The binder covered a largely greasy helical face and neighboring loops of a redoxin family protein from Neptunomonas concharum. Every statement about binding here, like every structure, came from computation rather than experiment.

Target: MKHIGVAILSRKKRWLIELFIMALLFWAVTAWQQRDLIKPSQVVPSFTLEQLATHTPTPIHMTGQRTLIYFFAPWCSICKLSMNNLNHIDTTNLRVVAVALDYQDEASVAAFVADQEIHVPVLLGTSEVAAAFRINVFPTYYVLDEKGSVDSRSVGYSSEIGMKLRTGW

Starting minibinder: HEEEEKEKRRKIKLLLLELLEIINRPVHHVYEFQLKLIGGPKYLEKLEKIYIRIQKIYKEIKREIEKID

The predicted pose of the binder on its target:
Amino acid sequence: MKHIGVAILSRKKRWLIELFIMALLFWAVTAWQQRDLIKPSQVVPSFTLEQLATHTPTPIHMTGQRTLIYFFAPWCSICKLSMNNLNHIDTTNLRVVAVALDYQDEASVAAFVADQEIHVPVLLGTSEVAAAFRINVFPTYYVLDEKGSVDSRSVGYSSEIGMKLRTGW
Amino acid sequence: HEEEEKEKRRKIKLLLLELLEIINRPVHHVYEFQLKLIGGPKYLEKLEKIYIRIQKIYKEIKREIEKID
Repeated sequence: MKHIGVAILSRKKRWLIELFIMALLFWAVTAWQQRDLIKPSQVVPSFTLEQLATHTPTPIHMTGQRTLIYFFAPWCSICKLSMNNLNHIDTTNLRVVAVALDYQDEASVAAFVADQEIHVPVLLGTSEVAAAFRINVFPTYYVLDEKGSVDSRSVGYSSEIGMKLRTGW
Repeated sequence: HEEEEKEKRRKIKLLLLELLEIINRPVHHVYEFQLKLIGGPKYLEKLEKIYIRIQKIYKEIKREIEKID
């Protein structure tokens, strides 16, 4: 029993079903991306890295202080879209740092930071840092509690609202 | 009667192909978005392996549906 009306309704219903499947797949892929990250309540590795602006040794995080660690690469187009949101995060009770990974040279990182008008401290990361924090995708950030344990994490584009929710603005 | 059954099978075949595409088009679009929106060569290599396996299964199912006559 087939009708022209059924075909029209199936076409609209088909679009709704495809959109629903797409949303589910996007959510599932995001969850899959995050499963390899350092899990909540786990303590992250300690590193001291060179800060881009000052060339001084700077710790990624410190005990007693909440920290948002934002990992980026200078070739990363999505990082350009979301990284300026870091400038709007309330730092009264939260330290915000950005860590550059997978860069050719310091100059490329400096150019990216200047181009994006990044005001937070930028540290020069290494392949060891990328491995220890399990960074396979850019951008990726962790929010740490005062003990250096993971409070939350995010992969890919993150809106200003999303960052504020994860940091408890 | 025999022609009616052949026509029913043809309509069922077309419906099954449509349902298969409804499932596979979102898979393709999500994969394409990941290629464009995520930086990470090792991650994208893993994703590509999964996508290729899904497309292999899609093609096998499509081929079996097309055998309906």

The binder had two helices joined by a loop. Its first helix ran along the target from R14 to Q33, its loop met target V137 and F138, and its second helix rested on target W32. Substitutions always refer to the binder, and the starting sequence served as the current lead until displaced.

The first design combined Y to E at position 43, K to E at 46 and E to I at 60. Y43 had contacted target W32, Q33 and V137, K46 grazed W32, and E60 had no steady partner. The changes left the predicted hold looser. No reliable pose emerged, perhaps because glutamate could not replace the ring's packing.

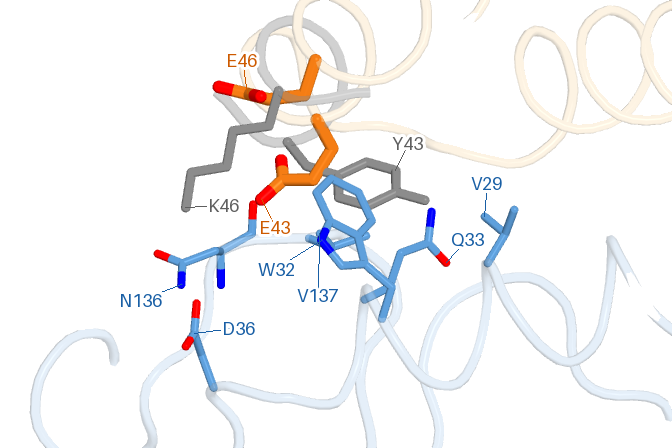
Y to E at 43 and K to E at 46 near target W32, Q33 and V137, with old side chains gray, new ones orange and target residues blue. Each close-up shows one of several predicted models, with close polar atoms joined by dashes; the text counts only contacts that most of the models share.

Next came P to A at position 26 and G to A at 39. P26 had rested on target E18, I21 and M22, while G39 hydrogen-bonded backbone to backbone with F138. The target was predicted to find this a looser partner. The binder could not be confidently placed, and neither substitution could be singled out.

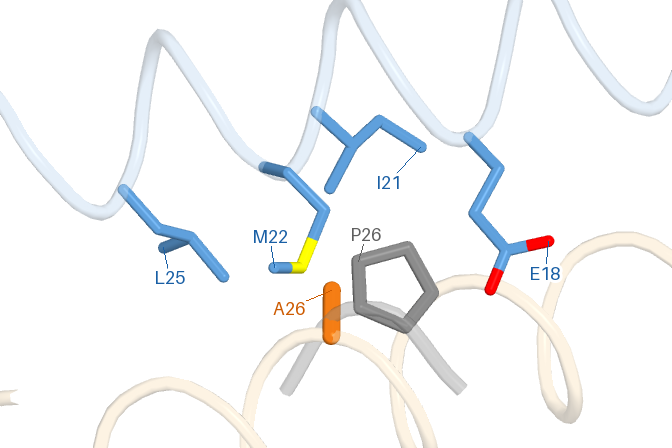
P to A at 26 near target E18, I21 and M22.

P to A at position 26 was then combined with H to K at 29 and L to M at 37. H29 had lain against target M22, and L37 brushed I78. Predicted binding improved, making this the current lead. A26 retained I21, K29 added a salt bridge to target E18, and M37 packed against I78 and V137, taking over the F138 backbone bond. Complementary charge and methionine's reach plausibly both helped.

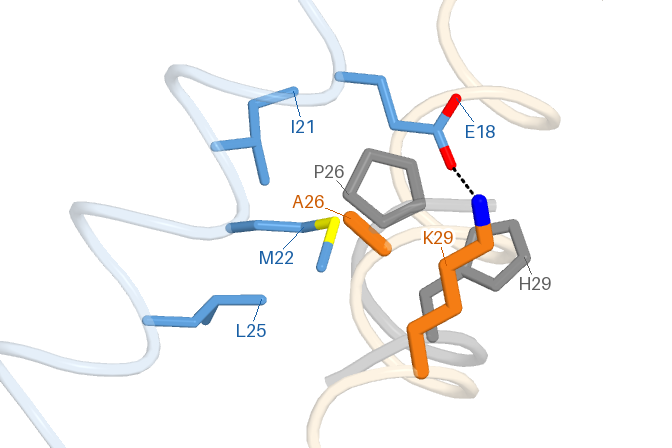
P to A at 26 and H to K at 29 beside target E18, I21 and M22.

K to W at position 29 and M to W at 37 replaced those same salt-bridging and packing side chains. Predicted binding was much weaker, with no dependable pose. Lost charge and crowding by rigid rings were both possible causes.

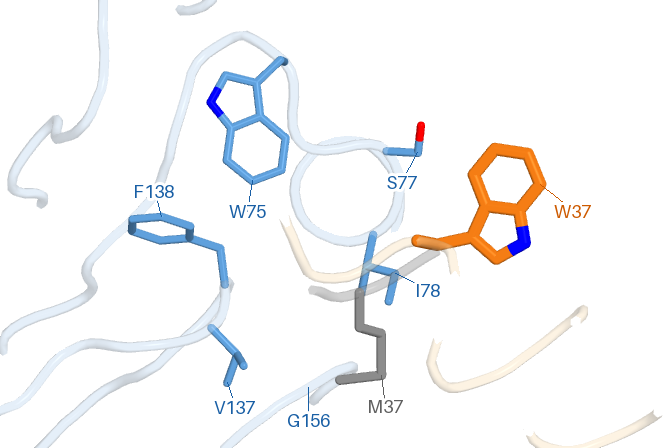
M to W at 37 near target I78, V137 and F138.

Another design carried K to D at position 36, G to S at 39 and I to N at 52. K36 had skimmed target W75, G39 now bonded to the N136 backbone, and I52 had no lasting contact. The computed effect was favorable, and this became the current lead. D36 and N52 changed little at the interface, but S39 kept the backbone bond and added packing on F138, a possible source of the gain.

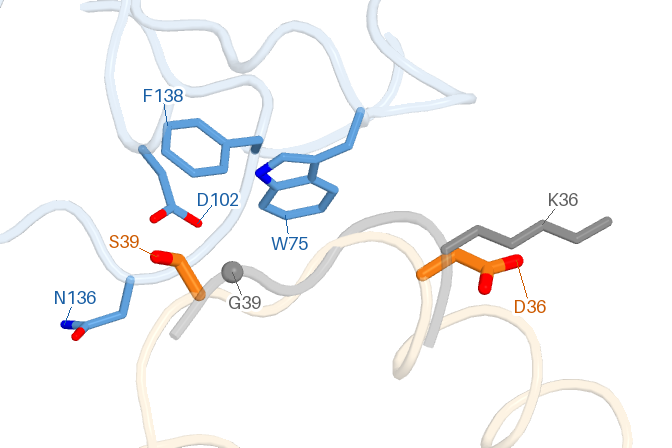
G to S at 39 and K to D at 36 near target W75, N136 and F138.

L to F at position 19 came with S to E at 39. L19 had grazed target L9 and I17, while S39 met N136 and F138. The modelled hold loosened. F19 packed more fully, but E39 shifted to W75, and binder M37 lost its V137 contact and F138 bond. Glutamate may have been too large for this spot.

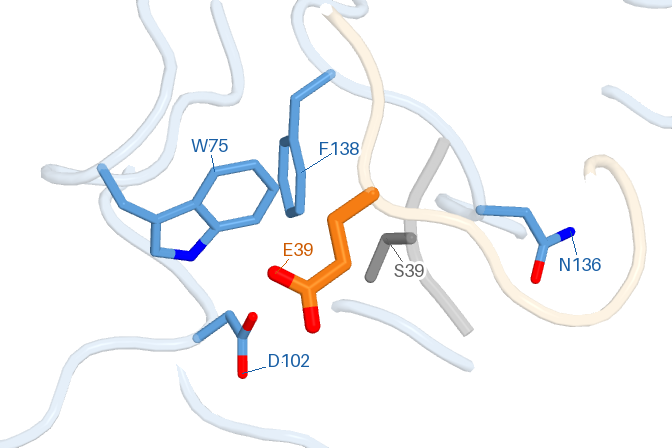
S to E at 39 near target W75, N136 and F138.

L to M at position 15 and D to N at 36 altered residues that had packed on target L9 and brushed W75, respectively. A looser partner was predicted. M15 moved to I8 and N36 toward I78, while binder F33 lost I78 and M37 lost V137 and its F138 bond, suggesting a less snug seating.

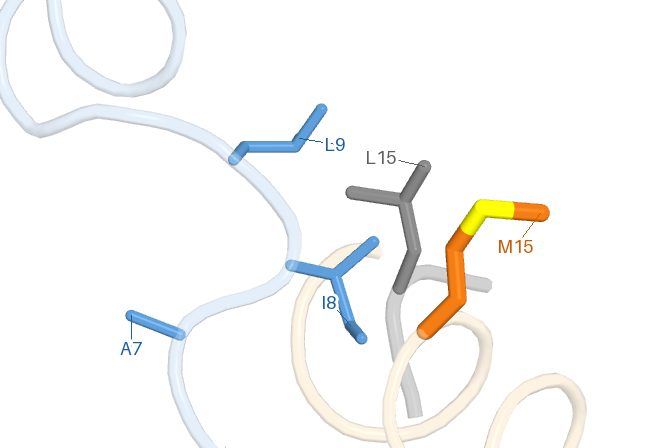
L to M at 15 beside target I8 and L9.

K to E at position 11 accompanied E to W at 18. K11 had skimmed target I4 through V6, and binder E18 had hydrogen-bonded to the L9 backbone and formed a salt bridge with R14. Predicted binding deteriorated sharply, leaving no credible pose. Tryptophan may have been too bulky there.

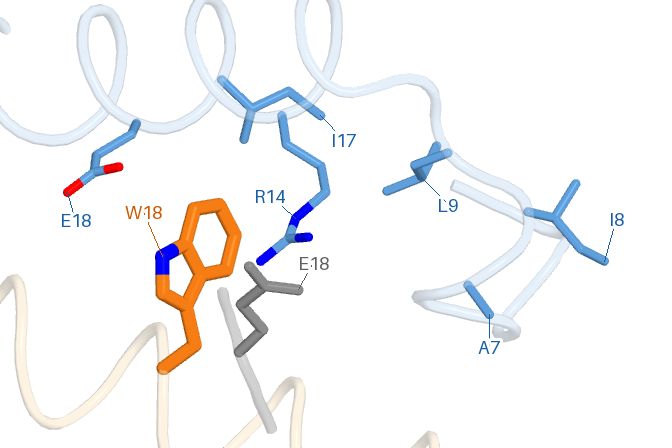
E to W at 18 near target L9 and R14.

V to W at position 30, M to G at 37 and Y to T at 43 came together. V30 had contacted target M22, L25 and F26; M37 met I78, V137 and F138; and Y43 met W32, Q33, N136 and V137. Modelled binding was far weaker, and placement was uncertain. Overfilling one site while emptying two could explain it.

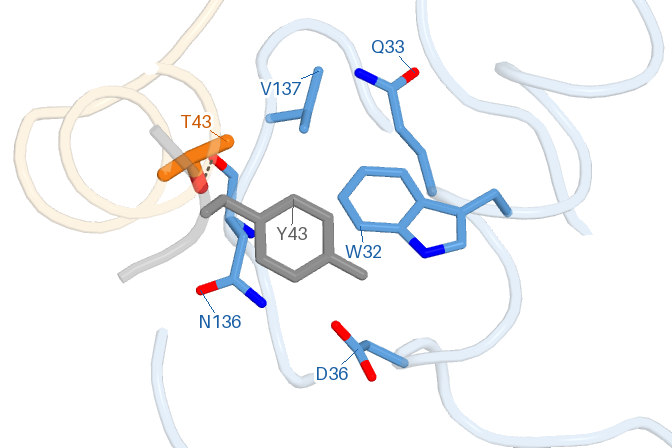
Y to T at 43 near target W32, Q33 and V137.

F to I at position 33 was paired with R to E at 53. F33 had packed against target F26 and I78, while R53 had no regular partner. The predicted effect was favorable, so both were carried forward. I33 kept both contacts, and binder A26 gained target M22 while M37 gained F26. The smaller side chain may have let the helix settle.

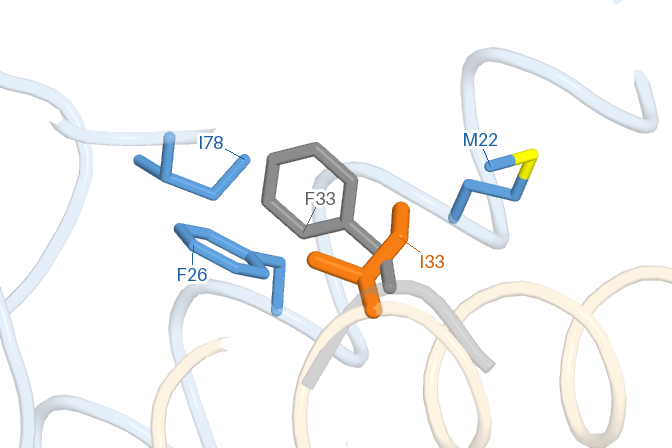
F to I at 33 beside target F26 and I78.

E to I at position 18 was tried with K to E at 42 and I to R at 61. Binder E18 had engaged target A7 through L9 and R14, K42 paired with target D36, and I61 had no stable contact. The predicted hold stayed about the same, and the current lead stood. I18 packed on L9 and R14, but both salt bridges vanished, perhaps offset by new binder loop bonds to target N136.

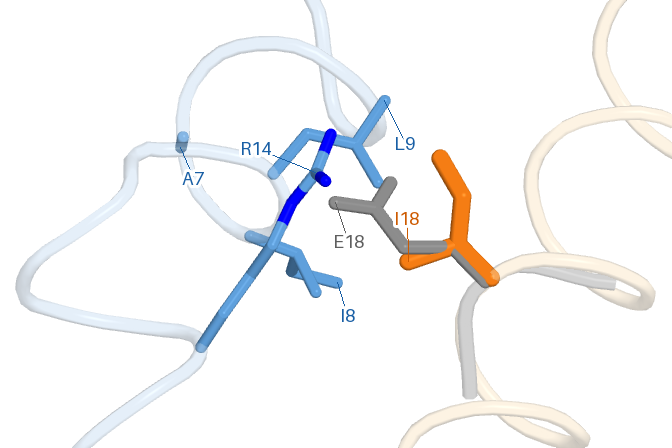
E to I at 18 near target L9 and R14.

E to I at position 18, again replacing the partner of target R14, was then paired with E to S at 2, which had no steady contact. The target was expected to find this a tighter partner, and it became the current lead. I18 packed only on R14, so contacts did not explain the gain, though the salt bridge there appeared dispensable.

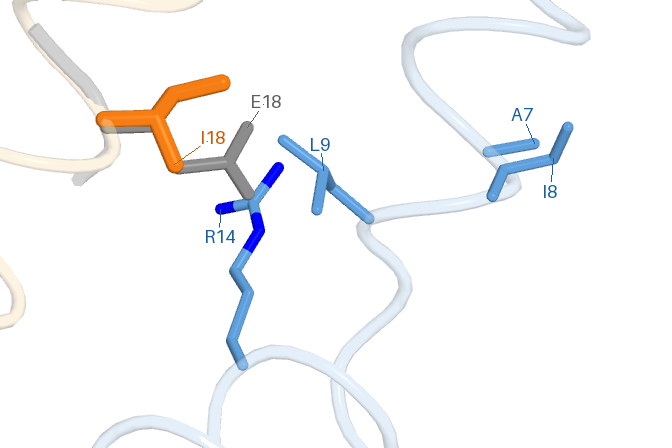
E to I at 18 beside target R14.

L to I at position 14 joined R to L at 25. L14 had grazed target V6, and R25 formed a salt bridge with target E18. Predicted binding deteriorated greatly, and no trustworthy pose remained. Leucine could not balance the glutamate's charge, the likelier cause.

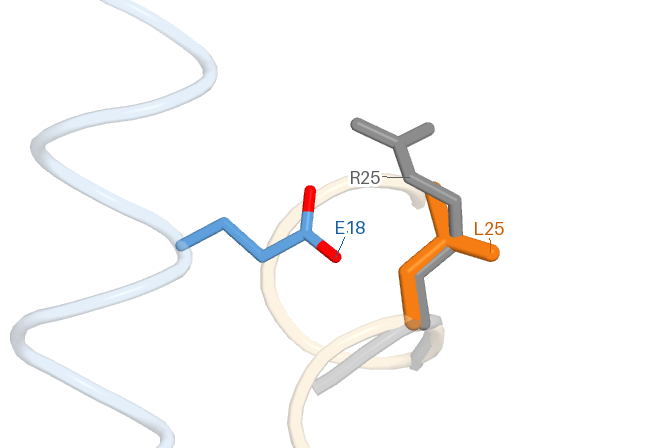
R to L at 25, overlaid on the earlier pose, beside target E18.

A further design made K to Y at position 11, I to K at 18 and K to E at 46. K11 had no persistent contact, I18 lay on target R14, and K46 on W32. Computed binding was much weaker. E46 gained a salt bridge to target R35, but K18 only grazed R14, possibly repelled by like charge, and binder Y43 lost W32.

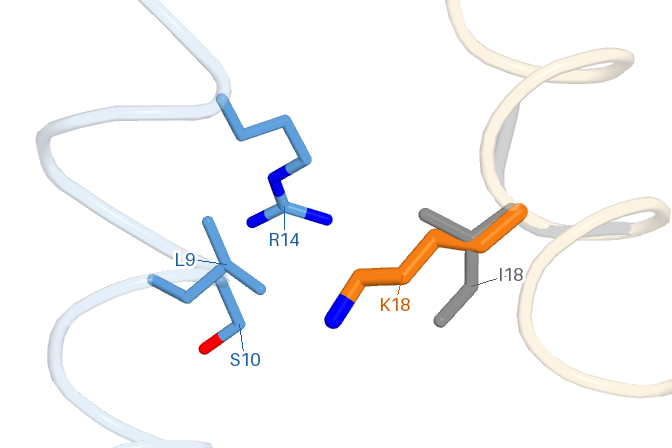
I to K at 18 near target R14.

I to E at position 23, K to Y at 29 and L to V at 47 followed. I23 had brushed target I21, K29 engaged E18 and M22, and L47 rested on W32. The predicted effect was strongly unfavorable, without a convincing pose. As with tryptophan, a ring at 29 gave up the positive charge, which may have contributed.

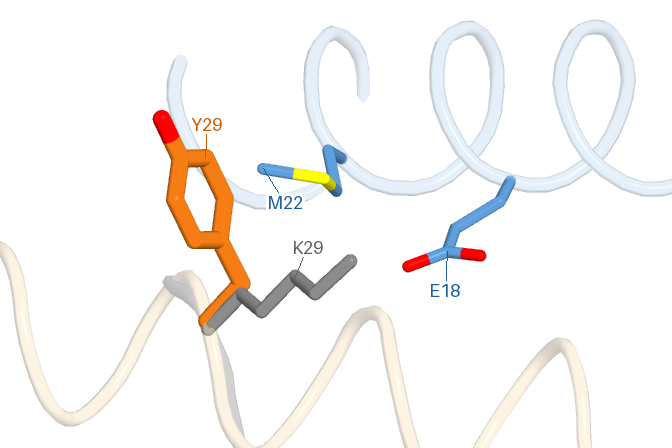
K to Y at 29, overlaid on the earlier pose, near target E18 and M22.

I to V at position 38, S to A at 39 and E to L at 66 were combined. I38 had lightly touched target Q33, W75, N136 and V137, S39 had by then acquired a hydrogen bond to D102, and E66 had no steady partner. The modelled hold became far looser. Lacking a hydroxyl, A39 lost D102, while binder K42 lost target D36 and Y43 lost W32, suggesting that the loop helped position the second helix.

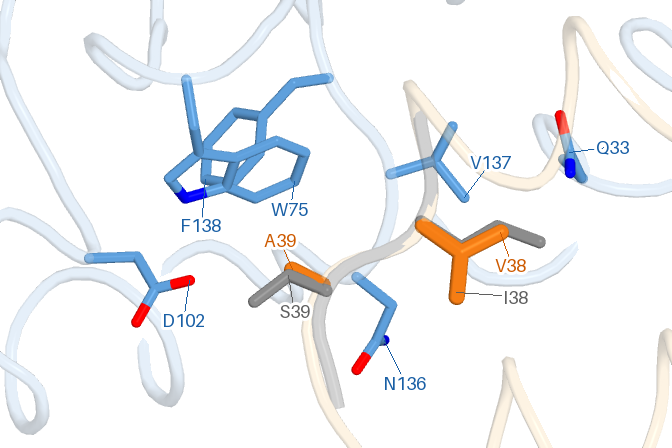
S to A at 39 and I to V at 38 near target W75, D102 and N136.

M to L at position 37 was tested with I to V at 38. M37 had spanned target F26, I78, V137 and F138, beside the light contacts of I38. A much looser partner was predicted. L37 kept only I78 and the F138 backbone bond, probably lacking methionine's reach, although V38 appeared in both this and the preceding setback.

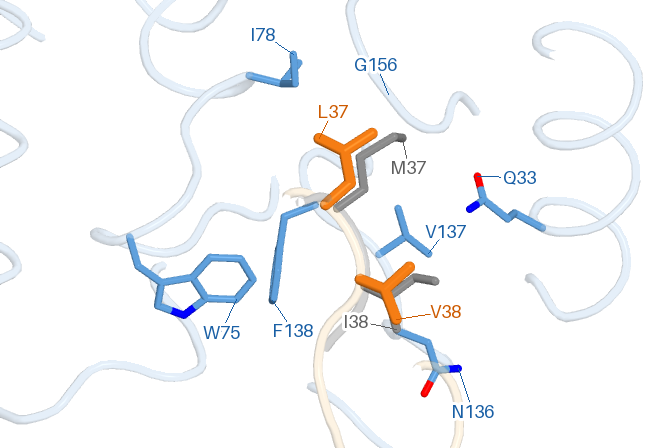
M to L at 37 and I to V at 38 near target I78, V137 and F138.

The best design had a confidently modelled interface and was predicted to bind far better than the start. It carried S2, I18, A26, K29, I33, D36, M37, S39, N52 and E53.

Final sequence: HSEEEKEKRRKIKLLLLILLEIINRAVHKVYEIQLDMISGPKYLEKLEKIYNEIQKIYKEIKREIEKID

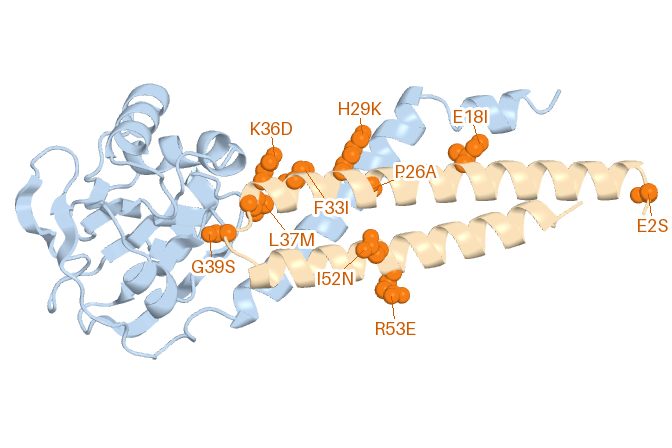
The final complex, with the target pale blue, the binder pale orange and side chains differing from the start as orange spheres.

Since substitutions always came in groups, individual preferences remained inferences. The predictions favored positive side chains at binder positions 25 and 29, flanking target E18, and modest nonpolar ones at 18, 22, 26, 27, 30 and 33 along the target helix. They favored flexible methionine at 37 against target F26, I78, V137 and F138, isoleucine at 38, and a small hydroxyl at 39 for target D102. On the second helix, they favored tyrosine at 43 against target W32 and Q33, supported by K46 and L47. They disfavored designs with tryptophan at 18, 29, 30 or 37, lysine facing target R14, glutamate at 39, or a smaller residue at 43.